User: The target is a TfoX N-terminal domain-containing protein from Bacteroidota.

Target sequence: MAINQSQLDFIIDQLDGIGEFTHKRMFGGVGFFKDGIMFALLGNGIFNLRVDETNQEDFSAYGMKRFLATEEKKGLPYYEVPVDILEDKDQLTEWALKAFEVAVINKKK

Starting minibinder sequence: GEEEEEEKSELVREIKEKIKKIKEKLKEKGRYDEGEFWGRIHYLQGLVKYRIDEDLEELKRALKEVEAFEEEVDKLLQ

Folding the sequences together gives this model.
């Protein structure tokens, strides 16, 4: 199993301010869902939030990278959450709820 | 070697076909737009797109997860 349970438990606890959500193991990682819509993922030991052009700069300003990006490929529309944000429940709640809004707007493509 | 590359190619083809079938089944039943299924398919499609040439063991794991997902979807749509 590639998932660190202590890391997962920490992330779940840090997200308690967003209200009800679920999580599900998905090939080597964990998907996080609110109202049935995926807004976050834990992949390769890295916690990521859903992005688009409205919130992506917040992440890149911290030097964070897009999940599965390579020099040749853009990767998935999820960015690594900076440790400073992840460890601050209030800020994480703000960023995660925005990611959920982004996910709602961009679903069905 | 050449045998390993052929096995990888076969796995890639099988994974892509299964993902396509799962997507089609969900669309036919009007369930593809549900965020859980959309998100899981999007994640799997990304893994295939960005990781396909990684290594044989990763492809085997991907196939197992796609097979488990296919089984889950079939059960749900009964």
């Amino acid at each position: 199993m590639a998932i660190n349970q202590s890391q997962l438990d920490f992330i779940i606890d840090q997200l308690d301010g967003i209200g009800e959500f679920t999580h599900k193991r998905m090939f080597g990682g964990v998907g996080f869902f609110k109202d049935g819509i995926m807004f976050a993922l834990l992949g390769n030991g890295i916690f990521n939030l859903r992005v688009d052009e409205t919130n992506q700069e917040d992440f890149s300003a911290y030097g964070m990278k897009r999940f599965l990006a390579t020099e040749e490929k853009k990767g998935l529309p999820y960015y690594e959450v900076p440790v400073d944000i992840l460890e601050d429940k209030d800020q994480l709640t703000e960023w995660a709820l925005k990611a959920f809004e982004v996910a709602v707007i961009n679903k069905k493509k | 070697g050449e045998e390993e590359e052929e096995e990888k190619s076969e796995l890639v083809r099988e994974i892509k076909e299964k993902i396509k079938k799962i997507k089609e089944k969900l669309k036919e039943k009007g369930r593809y737009d549900e965020g859980e299924f959309w998100g899981r398919i999007h994640y799997l499609q990304g893994l295939v797109k960005y990781r396909i040439d990684e290594d044989l063991e990763e492809l085997k794991r991907a196939l197992k997860e796609v097979e488990a997902f296919e089984e889950e979807v079939d059960k749900l749509l009964q």

All structures and binding outcomes here are computed predictions, not measurements. What does G35A+E36Y do to the binder?

Advisor: The calculation disfavors it. The swaps add a methyl group in a loop and replace an acid with an aromatic ring in helix 2. Neither design has a reliable placement on the target, so contacts cannot explain the result.

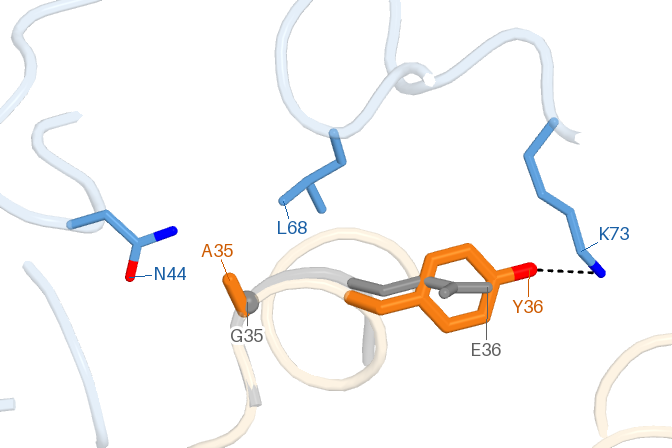
G35A+E36Y near target N44, L68 and K73, with the old binder overlaid on the new pose: old side chains gray, new ones orange, target residues blue. Only one of the repeated predictions is pictured each time, with dashes for its possible hydrogen bonds; some don't hold up in repeat predictions, and the text doesn't count them.

User: How about L47F+K49A, both in helix 2?

Advisor: The modelled interface is essentially unchanged. A larger hydrophobic side chain and one less positive charge leave the docking uncertain, and the starting design remains the baseline.

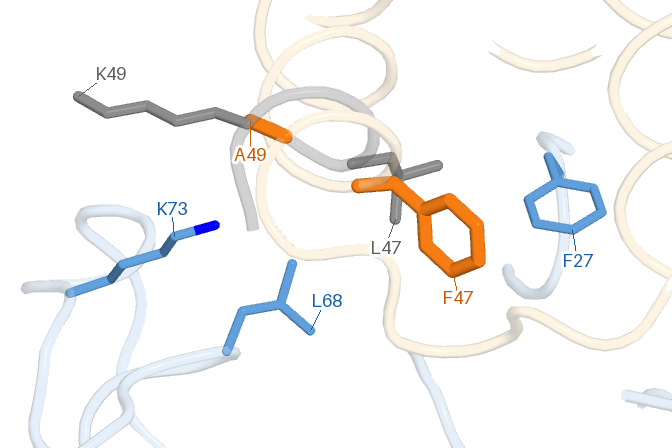
L47F+K49A with target F27, L68 and K73.

User: What happens with R40Y+Y43F+L47D+E65I?

Advisor: This mutant is expected to be a weaker binder. Helix 2 trades a base for a ring, loses a hydroxyl and gains an acid, while helix 3 loses an acid. With no dependable pose, no single swap can be blamed.

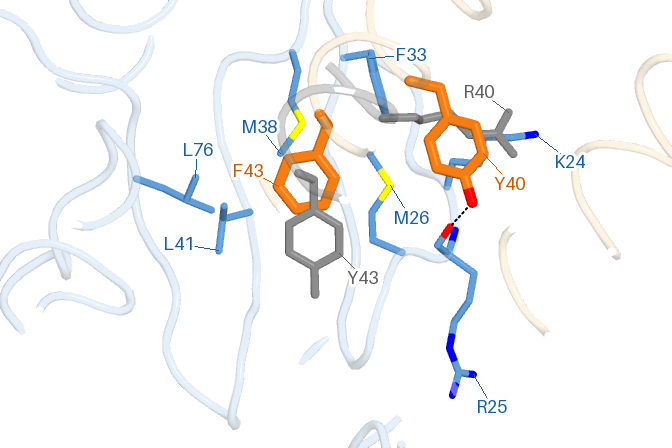
R40Y and Y43F near target K24, M26, F33 and L41.

User: And L47K+E65L?

Advisor: The modelled interface deteriorates. Charge replaces a hydrophobic side chain in helix 2, and the reverse happens in helix 3, but how the binder sits remains unresolved.

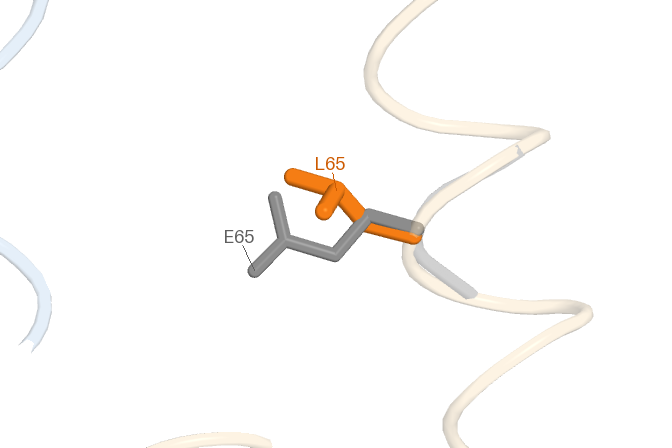
E65L with the old binder overlaid on the new pose and no target residue close enough to draw.

User: What does E36G+E72P do?

Advisor: It is disfavored by the calculation. Glycine and proline tend to destabilize helices, so they may unsettle helices 2 and 3, though there are no trustworthy contacts to consult.

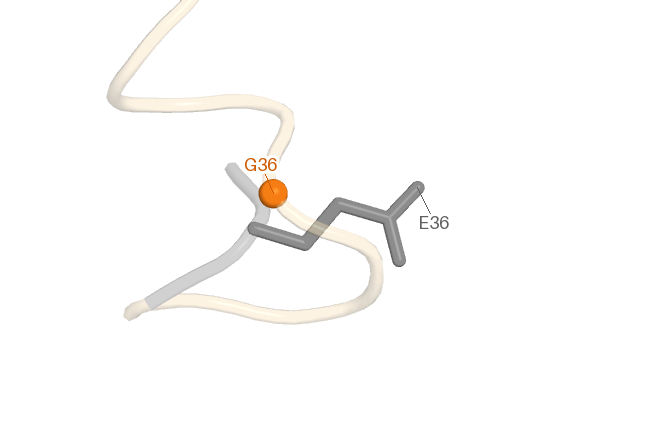
E36G with the old binder overlaid on the new pose and no target residue within drawing range.

User: How does Y43A+L47M+K49Y+A62E fare?

Advisor: Weaker binding is predicted. Helix 2 loses a ring at 43, gains one at 49 and takes a more flexible chain at 47, while helix 3 gains an acid. The placement is too uncertain to give a reason.

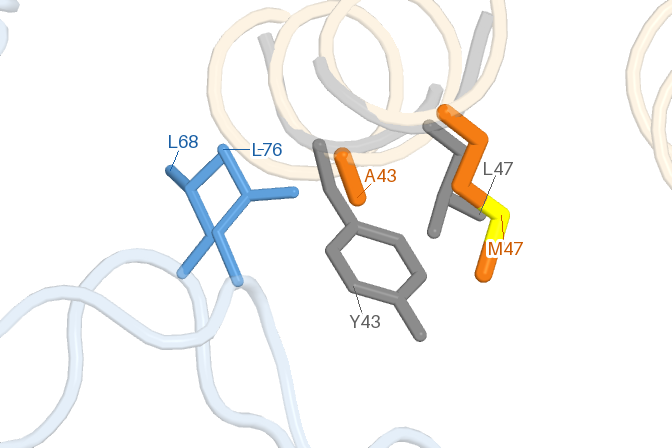
Y43A and L47M near target L68 and L76, with the old binder overlaid on the new pose.

User: What about D33W+G46Y?

Advisor: The calculation disfavors this pair. Bulky rings in the loop and helix 2 yield no convincing pose, and the baseline is still the starting design.

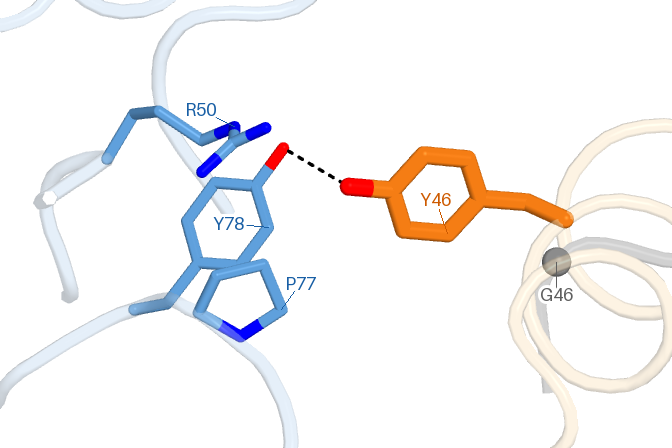
G46Y near target R50, P77 and Y78, with the old binder overlaid on the new pose.

User: What comes of H42E+E65D?

Advisor: The modelled interface improves, and a well-defined pose appears. In helix 2, E42 forms a salt bridge with target R50 and rests against target P77. In helix 3, the shorter D65 lies against target F27. The charge pairing is a plausible cause, although neither swap is tested alone. Both enter the baseline.

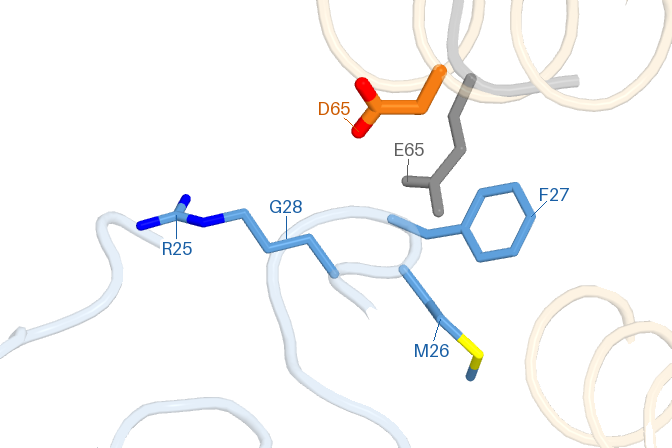
E65D with target R25, M26, F27 and G28.

User: From there, what does E42A+R51Q+E58I+V66Q do?

Advisor: It is expected to be a much weaker binder, with no settled pose. Alanine cannot keep E42's salt bridge to target R50, and glutamine makes helix 3's V66, which meets target F27, polar. The mutant also alters loop residue R51, hydrogen-bonded to target N44, and E58, which only grazes target M1. The losses may add up.

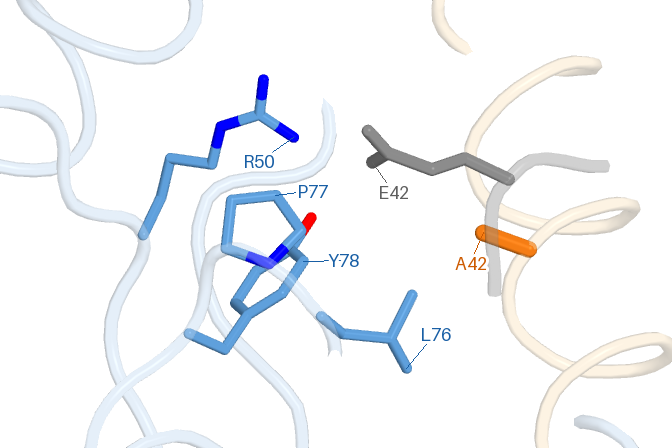
E42A overlaid on the earlier pose, near target R50, L76, P77 and Y78.

User: And Y43R+L44P+L47M+E72Y?

Advisor: The modelled interface deteriorates sharply, and the docking becomes uncertain. Baseline Y43 nestles among target M26, M38, L41 and L76, a hydrophobic patch that probably suits arginine poorly. Binder L44 and L47 both touch target F27, and proline at 44 may also kink helix 2. E72 has no consistent contact to lose.

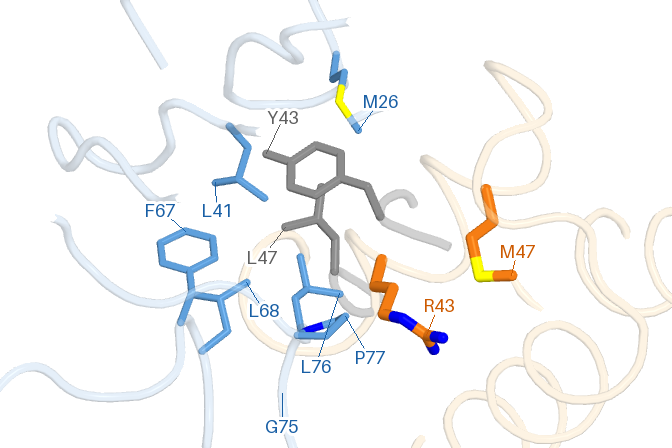
Y43R and L47M near target M26, L41, F67, L68 and L76.

User: What about L44K+L47F?

Advisor: The calculation strongly disfavors it, and no reliable pose remains. Both leucines lie against target F27. Lysine puts a charge beside that ring, a likely cost, while phenylalanine may crowd it.

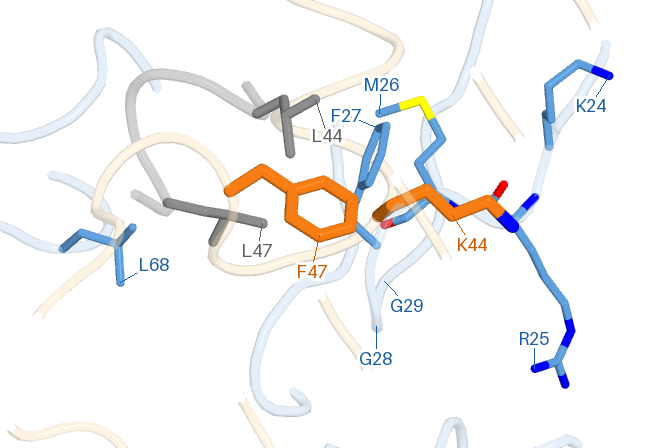
L44K+L47F overlaid on the earlier pose, near target M26, F27 and L68.

User: How does E36Y+R40Q+Y50S+A62L fare?

Advisor: Much stronger binding is predicted. Baseline R40 sits close to target K24, positive against positive. Neutral Q40 hydrogen-bonds to that lysine instead and keeps the packing on target K24, M26 and F33. Y36 also touches and hydrogen-bonds to K24, retaining contact with target F33 and a backbone hydrogen bond to target G36. L62 reaches target F27, where alanine had no steady contact.

S50 keeps target L68 but gives up target K73 and G75, and binder D33 loses a backbone hydrogen bond to target K107. Relieved repulsion and added hydrophobic packing probably outweigh those losses. All four swaps join the baseline.

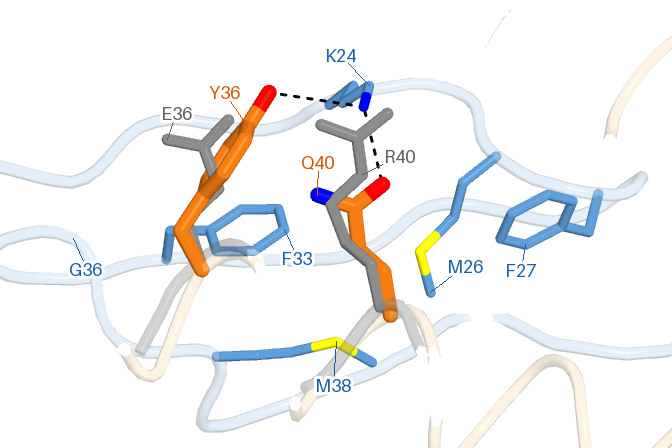
E36Y and R40Q with target K24, M26, F33 and G36.

User: What happens with E42R+L44I+G46Q+L62V?

Advisor: The modelled interface deteriorates greatly. R42 loses the salt bridge to target R50 and the contact with target P77, only brushing target L76. The shorter V62 no longer reaches target F27, although I44 still does. Q46 adds packing on target L68 and L76 and a hydrogen bond to L68's backbone, but these apparently cannot compensate.

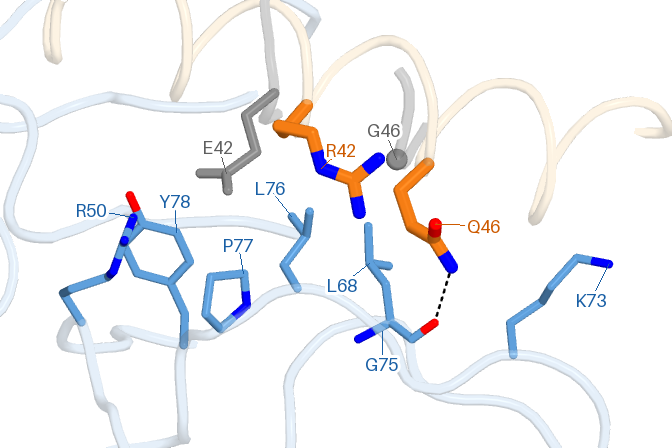
E42R and G46Q near target R50, L68, L76 and P77.

User: And E42S+L44F?

Advisor: This mutant is strongly disfavored by the calculation and has no clear placement. Serine cannot form the salt bridge with target R50, and phenylalanine may be too bulky beside target F27. Every replacement of E42 so far fares badly, though always alongside other swaps.

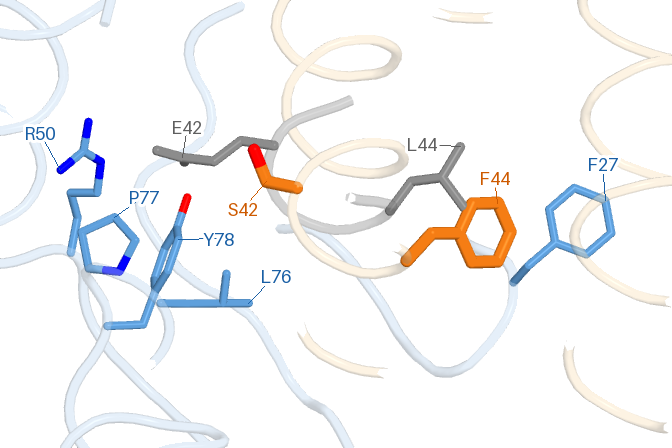
E42S+L44F with target F27, R50 and P77.

User: What does W38N+Y43F do?

Advisor: It is expected to be a stronger binder. In helix 2, N38 keeps the hydrogen bond to target K107's backbone while shedding tryptophan's packing on target R50, N106 and K107. F43 keeps target M26, F27, L41 and F67 and adds G29, perhaps because this hydrophobic patch prefers a ring without a hydroxyl.

Nearby, binder G35 gains a backbone hydrogen bond with target M38, while Y36 lets go of target K24 and trades its hydrogen bond to target G36 for packing. The credit cannot be divided, and both swaps carry into the baseline.

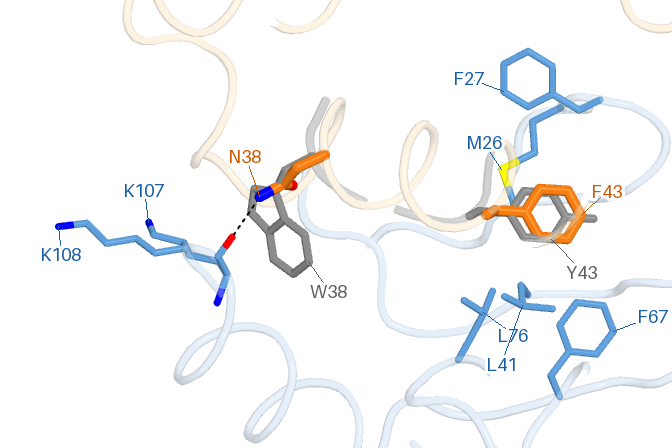
W38N+Y43F with target M26, F27, L41, F67 and K107.

User: How about N38L+F69D?

Advisor: Far weaker binding is predicted, with no dependable pose. Leucine lacks the polar side chain of N38, which hydrogen-bonds to target K107's backbone. In helix 3, aspartate replaces a ring lying against target F27, probably stripping away hydrophobic cover.

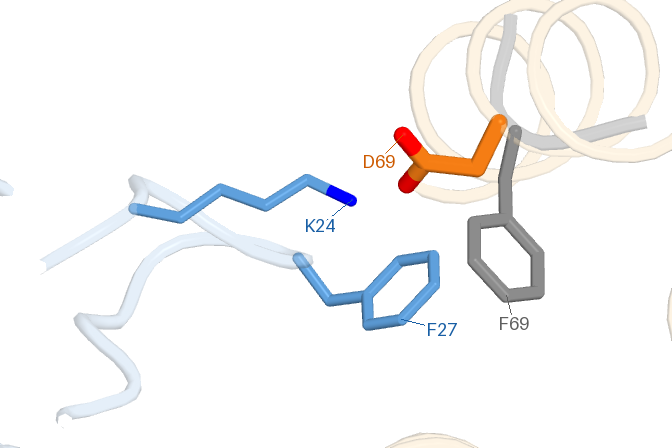
F69D overlaid on the earlier pose, with target K24 and F27.

User: What comes of Y36T+L44E?

Advisor: The modelled interface deteriorates markedly, and the binder shifts. T36 keeps target F33 but loses G36, while E44 has no steady contact where leucine met target F27. Binder G35 and N38 lose their hydrogen bonds to the target backbone. New contacts, including a salt bridge from binder D33 to target K107, seem insufficient to offset this.

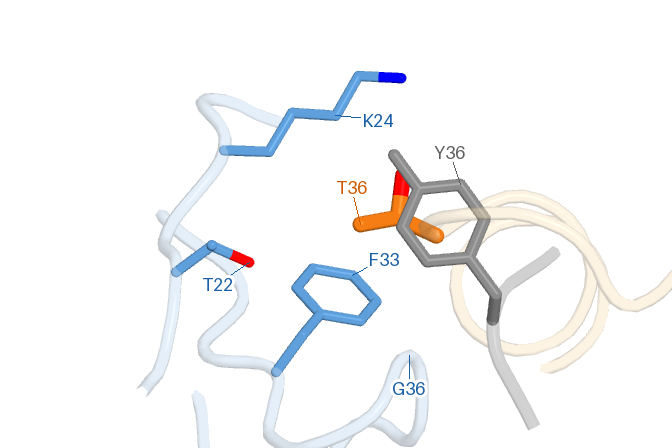
Y36T with target T22, K24, F33 and G36.

User: And Y36N+E58L?

Advisor: The calculation disfavors it heavily. N36 still touches target F33 and makes a backbone hydrogen bond to target G36. However, binder G35 loses its bond to target M38, Q40 leaves target F33, and D33 leaves target K108. Position 58 skims target M1 either way, so the missing tyrosine ring is the likelier cause.

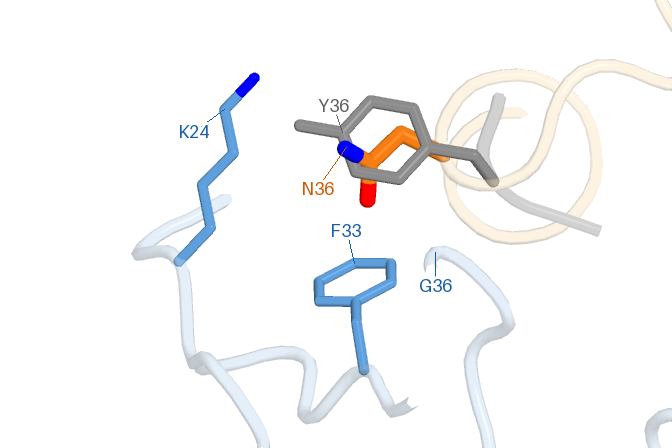
Y36N with target K24, F33 and G36.

User: What about F43D+D65L?

Advisor: It is expected to be a far weaker binder, and its placement is uncertain. Aspartate puts a short, charged side chain where F43 meets target M26, F27, G29, L41 and F67, probably a heavy penalty. The effect of leucine at 65, beside target F27, cannot be separated out.

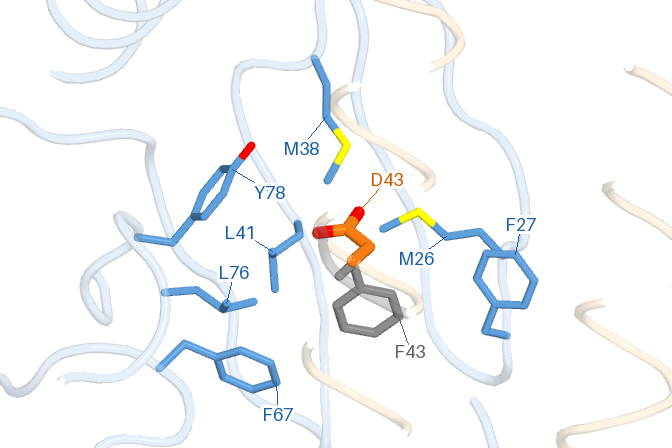
F43D overlaid on the earlier pose, near target M26, F27, L41 and F67.

User: Which design is best overall?

Advisor: The baseline carrying E36Y+W38N+R40Q+H42E+Y43F+Y50S+A62L+E65D. It has a confidently modelled interface and is predicted to bind much more strongly than the start.

Final sequence: GEEEEEEKSELVREIKEKIKKIKEKLKEKGRYDEGYFNGQIEFLQGLVKSRIDEDLEELKRLLKDVEAFEEEVDKLLQ

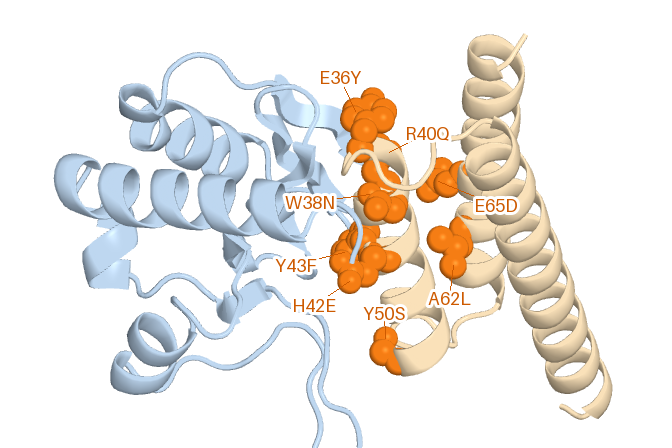
The whole final complex, with the target pale blue, the binder pale orange and side chains that differ from the start as orange spheres.

User: What does this target want from a binder?

Advisor: The predictions favor a largely hydrophobic cradle around target F27, built from binder L44 and L47 in helix 2 and L62, V66 and F69 in helix 3, with D65 alongside. They also favor an aromatic ring at binder 43, against target M26, L41 and F67, and another at 36, against target F33.

Around that core, they favor neutral, polar Q40 and acidic E72 facing target K24, and a hydrogen-bonding side chain at 38 for target K107's backbone. Glutamate is preferred at 42, although its earlier salt bridge to target R50 is not evident in the final model, where it rests on target P77.

Since the swaps come in groups, these preferences are inferences. The predictions argue against charges at binder 43, 44 or 69, smaller side chains at 36 or 62, proline within the helices, and positive residues facing target K24 or R50.